A tryptophan sits in a loop of our target, a cupin domain-containing protein from Alphaproteobacteria, with a tyrosine, a methionine and several prolines nearby. Facing this patch is a 68-residue minibinder that makes contact through two helices.

Target sequence: MQVRRVVTGRDNAGKSVVVSDGPSPGEMVLRHTPGFVSSPQWKIEGAPELGSIDNKDPMETTGTMVMPAGGSSFWIITFPPDSVYMSSEWNPAMAGPELIEASPGIAERMEPDSPGMHQTPTVDYVTVVKGRLILELDDGRTVELNAGDTVVQQGTRHAWRNPGDQPATISVIMLGATV

Starting binder: SEDEKELKLLEKDEIDALSFLKGLFERKARENGGASAEDVARYKRQVRRAKREFGELKRRVRRRMARK

Co-folded model of the target and the binder:
Amino acid sequence: MQVRRVVTGRDNAGKSVVVSDGPSPGEMVLRHTPGFVSSPQWKIEGAPELGSIDNKDPMETTGTMVMPAGGSSFWIITFPPDSVYMSSEWNPAMAGPELIEASPGIAERMEPDSPGMHQTPTVDYVTVVKGRLILELDDGRTVELNAGDTVVQQGTRHAWRNPGDQPATISVIMLGATV
Amino acid sequence: SEDEKELKLLEKDEIDALSFLKGLFERKARENGGASAEDVARYKRQVRRAKREFGELKRRVRRRMARK
């Protein structure tokens, strides 16, 4: 799902305005993993500061979405059905680099022997926006999630699975944590 | 060299891709109480494709190195 991002700010007179309205500069519709959409919305490296008239868009800069302690990031991710990875449309040699580019910070933390499993030093606030997902934890533990369900991810090892036949979308706020 | 680093990365990426495919197949087989013939055929096809595609990428790098 491609995402409209509205960013508010202040003009030179201090009045509230829209400073950006459109897709995030970092949004990727993956070509080699059909149905996968990465829509990073915002990131803040530390305590947010208000009142700047600079109006810089942090998503114009590439880099990790896993922020240091006190920082945060905001992300919308659409997962295709897991069947895509066994389809004739999926070529791992072409898809791998693209998935890495779409998942900065997460891709570096993926486990090579356990597909999709990762762990970040963050507390994550997750909402299922659309569709149905399985949250996989350790030892094969799973939780089935539907649209409107939420998750608080306390830096635990996990993967997102989509065993259905429809895309599923999550909204994620990742809060950088001390370990 | 840069080309030697690229070959090493391609080797690692191939290993990772094959491990990923194996993990997905084994998970599906476990959930269904066994692998269907169709599932096995899809898995084998994807493994062959991955090996072919990575082989082509590595050959391209080796040809570039040979021209230097």

Structures and outcomes here are computed, not measured: each change in binding reflects how a structure prediction model rates that variant's interface. Each step makes substitutions in the parent, the best design so far. Residues numbered up to 68 are the binder's, and all higher numbers are the target's.

Problem: Phe20, on the binder's first helix, rests against the target's Tyr85, Trp90 and Pro115. What does Phe20 to His do?

Solution: Predicted binding is sharply reduced, and the model cannot place the binder reliably. A smaller, more polar ring probably suits these nonpolar neighbors poorly.

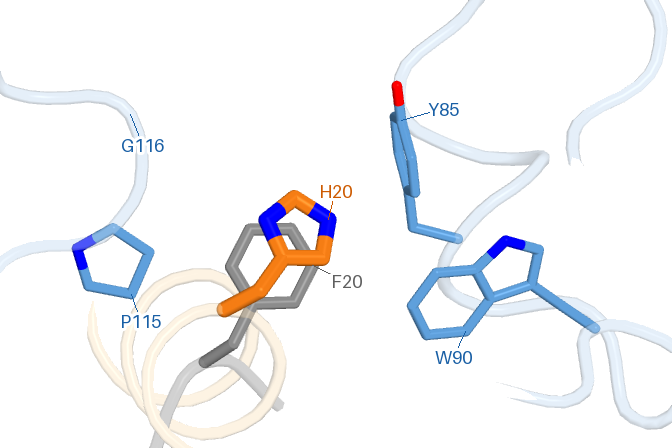
Phe20 to His near Tyr85, Trp90 and Pro115, with the old side chain gray, the new one orange and target residues blue. In every panel, a dashed line is a polar contact in that particular model; the discussion ignores those that don't recur across predictions.

Problem: Arg49, on the second helix, hydrogen-bonds to the Ser88 backbone and leans on Asn91. How does Arg49 to Leu fare alongside Phe20 to Ile?

Solution: The calculation strongly disfavors the pair, leaving the pose uncertain. Losing either the flat ring or the hydrogen-bond donor could be responsible.

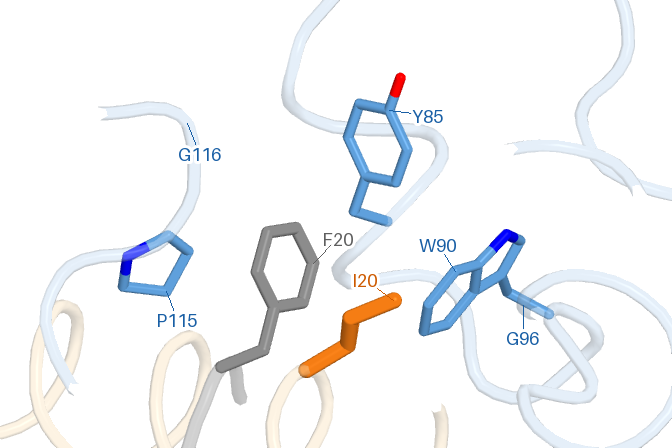
Phe20 to Ile near Tyr85, Trp90 and Pro115.

Problem: Phe25 grazes Met86, while Arg27 forms a salt bridge with Glu136 but lies near the like-charged Arg161. What about Phe25 to Glu, Arg27 to Asp and Arg49 to Asn?

Solution: This variant ranks far lower, with no dependable placement. Asp27 may repel Glu136, and Asn49 may be too short to reach the loop.

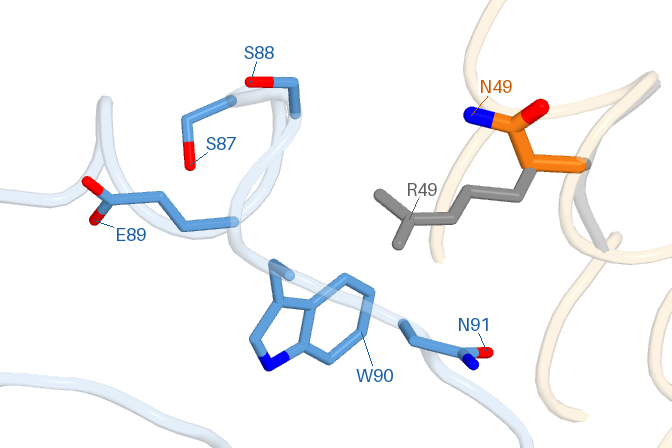
Arg49 to Asn near Ser88 and Asn91, overlaid on the parent's pose.

Problem: Ser19 hydrogen-bonds to the Pro112 backbone, and Arg42 brushes Met86. What follows from Ser19 to Gln, Phe20 to Gln and Arg42 to Met?

Solution: The result is inferior by the score, and its docking is unsettled. A polar residue at 20 is again a suspect, though not the only one.

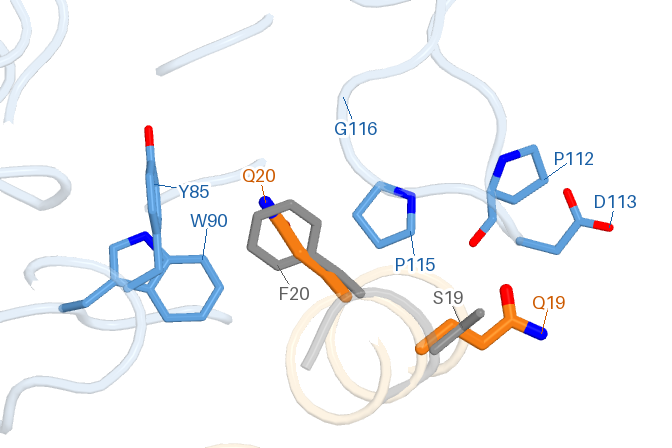
Phe20 to Gln and Ser19 to Gln near Tyr85, Trp90, Pro112 and Pro115.

Problem: Ala17 just reaches Pro92, Phe54 lies against Ala93, and Arg27 pairs with Glu136. How do Ala17 to Lys, Arg27 to Tyr and Phe54 to Trp compare?

Solution: They rank lower, without a trustworthy pose. The salt bridge is no longer possible, and Lys17 may bring charge onto a nonpolar surface.

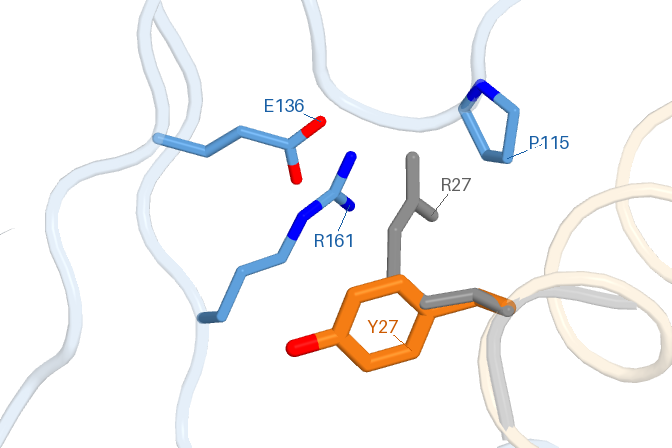
Arg27 to Tyr near Glu136 and Arg161, overlaid on the parent's pose.

Problem: Glu53 touches and hydrogen-bonds to Asn91. What happens with Glu53 to Lys plus Phe25 to Met, at the edge of Met86?

Solution: Predicted binding is reduced, and no clear arrangement emerges. Trading a hydrogen-bond acceptor for a donor at 53 is one possible cause.

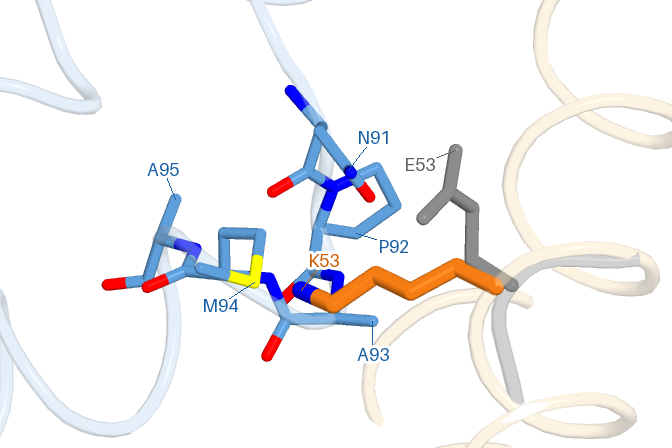
Glu53 to Lys near Asn91 and Ala93, overlaid on the parent's pose.

Problem: Leu21 contacts Met86 and Trp90, and Gly23 skims Pro115. What is the effect of Leu21 to Val, Gly23 to Glu and, opposite Glu136, Arg27 to Asp?

Solution: The trio is heavily disfavored by the calculation, which cannot settle on a pose. Valine may fall short of the nonpolar patch, and the new acids could repel nearby target carboxylates.

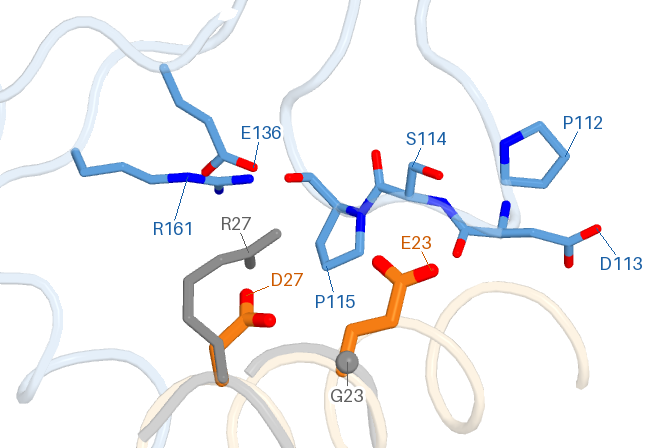
Arg27 to Asp and Gly23 to Glu near Asp113, Pro115, Glu136 and Arg161, overlaid on the parent's pose.

Problem: What does Phe20 to Trp do among Tyr85, Trp90 and Pro115?

Solution: Predicted binding is greatly improved, and this becomes the parent. Trp20 keeps all three neighbors and adds Gly116, so its broader ring probably covers the surface more fully. The gain comes even though Arg27 loses its salt bridge and Gln46 its hydrogen bond to the Trp90 backbone.

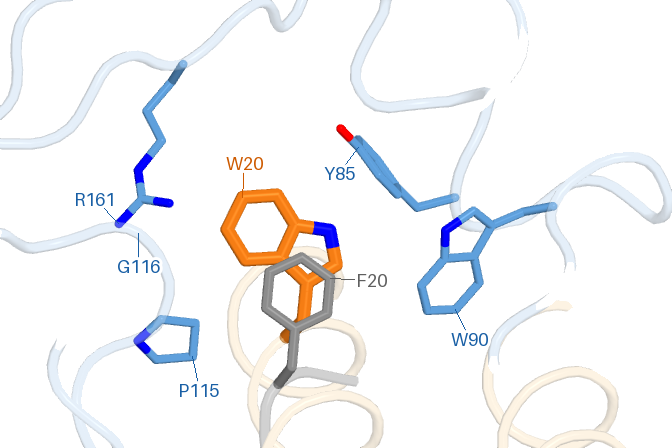
Phe20 to Trp near Tyr85, Trp90, Pro115 and Gly116.

Problem: Ala17 now grazes Trp90 and Pro92, and Glu31 grazes Pro163. How do Ala17 to Val and Glu31 to Leu perform?

Solution: They rank much lower. Yet Val17 settles against Trp90 and Pro92, Ser19 regains its hydrogen bond, and Arg27 and Arg30 both form salt bridges with Glu136. Leu31 makes no lasting contact. These contacts do not explain the drop.

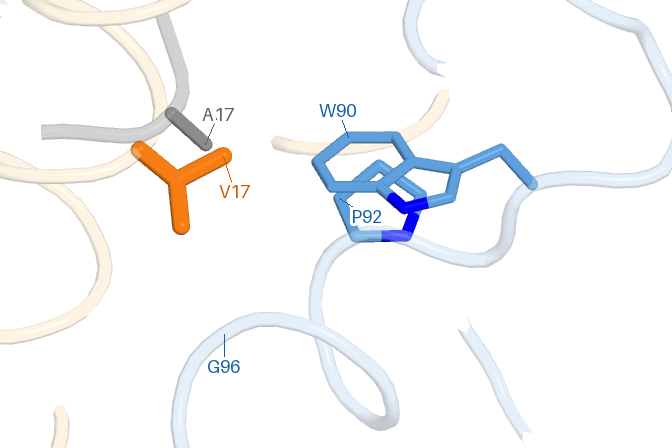
Ala17 to Val near Trp90, Pro92 and Gly96.

Problem: In this parent, Glu53 lies against Pro92 and Leu57 brushes Ala93. What comes of Glu53 to Arg with Leu57 to Phe?

Solution: The pair is far inferior by the score, with an uncertain pose. A positive charge at 53 may be unwelcome, as suspected with lysine, or Phe57 may crowd the loop.

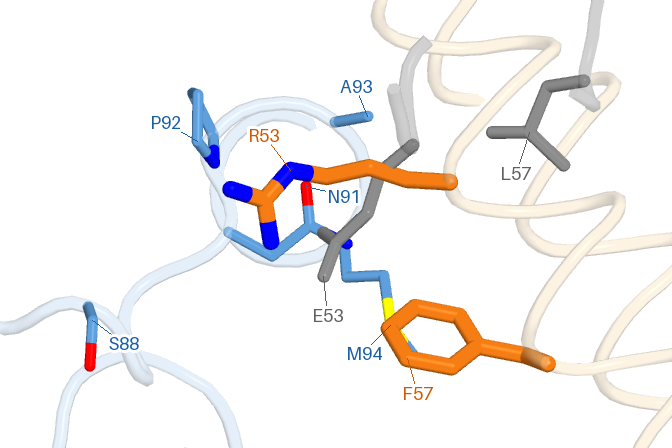
Glu53 to Arg and Leu57 to Phe near Asn91, Pro92 and Ala93.

Problem: Asp39, on the second helix, has no consistent contact with the target. Does Asp39 to Leu matter?

Solution: Predicted binding is essentially unchanged, so the parent stays. Leu39 also stays clear of the target, which likely explains the indifference, while Leu24 and Tyr43 replace Leu21 against Met86.

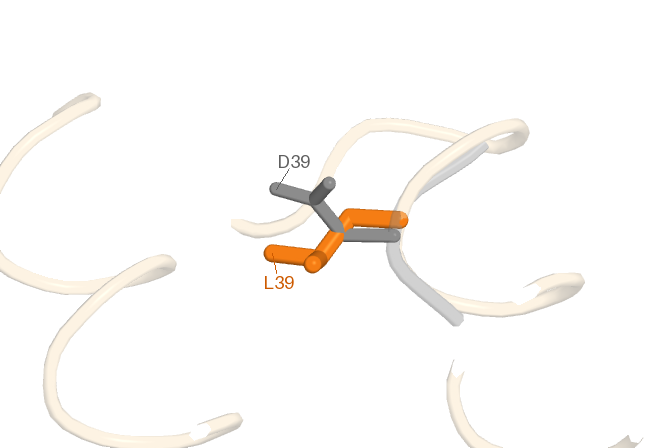
Asp39 to Leu, with no target residue close enough to draw.

Problem: Trp20 covers Tyr85, Trp90, Pro115 and Gly116, Leu24 meets Asp82 and Tyr85, and Arg27 lies against Arg161. What about Trp20 to Phe, Leu24 to Tyr and Arg27 to Tyr?

Solution: Predicted binding is much reduced, and the placement becomes unreliable. Undoing the earlier tryptophan gain probably contributes, and the tyrosines may add to the cost.

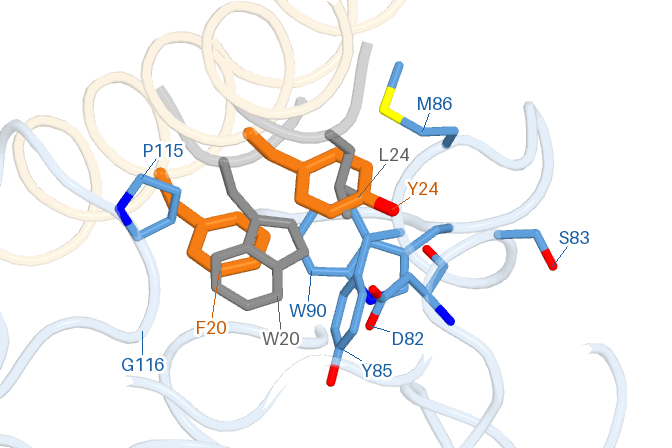
Trp20 to Phe and Leu24 to Tyr near Asp82, Tyr85, Trp90 and Pro115.

Problem: Gln46 touches Met86 and hydrogen-bonds to the backbone of Tyr85 and Ser87. Arg49 bonds to that of Ser88 and Trp90, and Phe54 rests on Pro92 and Ala93. How do Gln46 to Arg, Arg49 to Gln and Phe54 to Tyr fare?

Solution: The calculation strongly disfavors them and finds no convincing pose. Backbone hydrogen bonds need precise geometry, which a longer residue at 46 and a shorter one at 49 may upset.

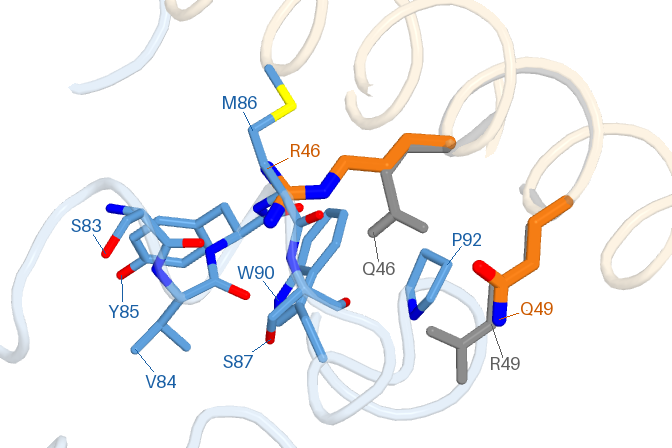
Gln46 to Arg and Arg49 to Gln near Tyr85, Met86, Ser87 and Trp90, overlaid on the parent's pose.

Problem: Asp16 only skims Pro112. What happens when Asp16 to Arg joins Arg49 to Lys, at the Ser88 and Trp90 backbone?

Solution: The variant is far superior by the score and becomes the parent. Arg16 lies against Pro112, Lys49 preserves both backbone bonds, and Glu53 gains one to the Ala93 backbone. Longer reach at 16 or a neater fit at 49 may help, but their effects cannot be separated.

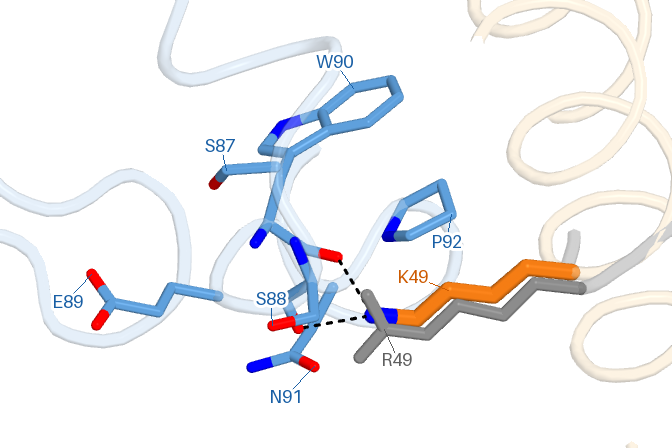
Arg49 to Lys near Ser88 and Trp90.

Problem: Lys49 holds the backbone of Ser88 and Trp90. What does Lys49 to Ala do?

Solution: It ranks far lower, and the binder loses its defined placement. This lone substitution suggests that a long, positive donor anchors the loop, consistent with the earlier variants carrying Leu, Asn or Gln here.

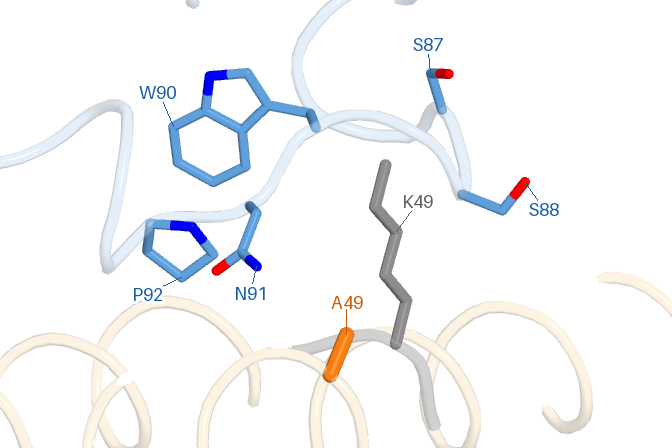
Lys49 to Ala near Ser88 and Trp90.

Problem: Ala17 brushes Trp90 and Pro92, Ser19 brushes Pro112, Asp113 and Pro115, and Ala50 sits on Pro92. What do Ala17 to Trp, Ser19 to Lys and Ala50 to Val bring?

Solution: The calculation favors them, and all three are kept. Trp17 contacts Tyr85, Trp90, Ala95 and Gly96 and hydrogen-bonds to the Pro92 backbone. Lys19 lies along Pro115 and forms a salt bridge with Asp113, while Val50 spans Trp90 and Pro92. Trp20 gives up Trp90 and Gly116, but fuller packing overall plausibly compensates. No single substitution can claim the gain.

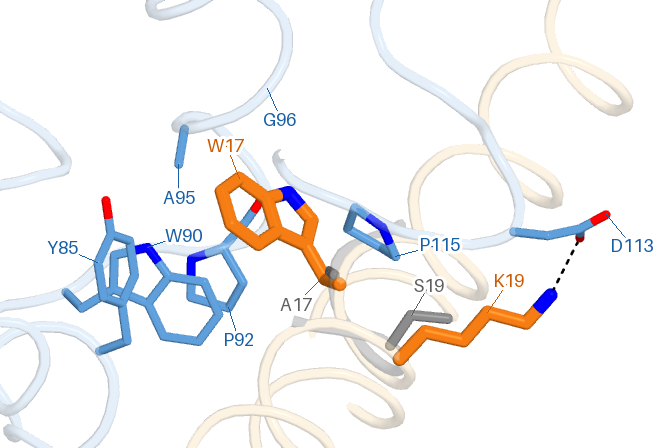
Ala17 to Trp and Ser19 to Lys near Tyr85, Trp90, Pro92, Asp113 and Pro115.

This design is the best overall, ranking far above the start with a confidently predicted interface. It carries Arg16, Trp17, Lys19, Trp20, Lys49 and Val50.

Final binder: SEDEKELKLLEKDEIRWLKWLKGLFERKARENGGASAEDVARYKRQVRKVKREFGELKRRVRRRMARK

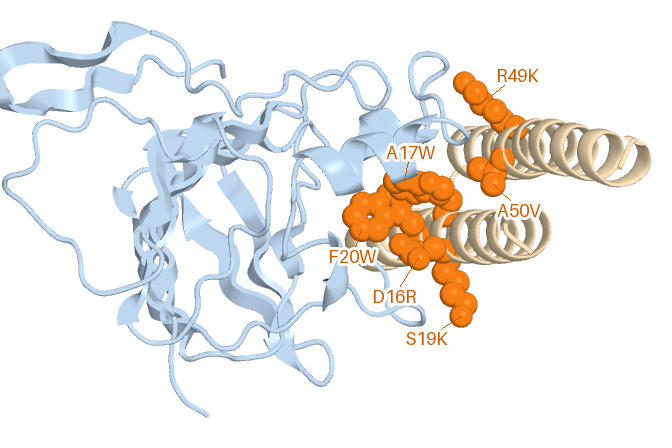
The final complex, with the target pale blue, the binder pale orange and side chains that differ from the start as orange spheres.

The predictions favor broad nonpolar coverage of the target's Tyr85, Met86, Trp90, Pro92 and Pro115. On the binder's first helix, tryptophan at 20 has the clearest support, joined by Trp17, Leu21 and Leu24, with Lys19 meeting Asp113. On the second, they favor hydrogen bonds to the target's backbone from Gln46, Glu53 and especially a long, positive residue at 49, while Val50, Phe54 and Leu57 cover Pro92 and Ala93.

They argue against smaller or polar residues at 20 and short or uncharged ones at 49. Positive residues at 53 and replacements for Arg27 also appear only in lower-ranked variants, though always with other substitutions. The salt bridge to Glu136 looks dispensable, and extra contacts alone do not guarantee better predicted binding.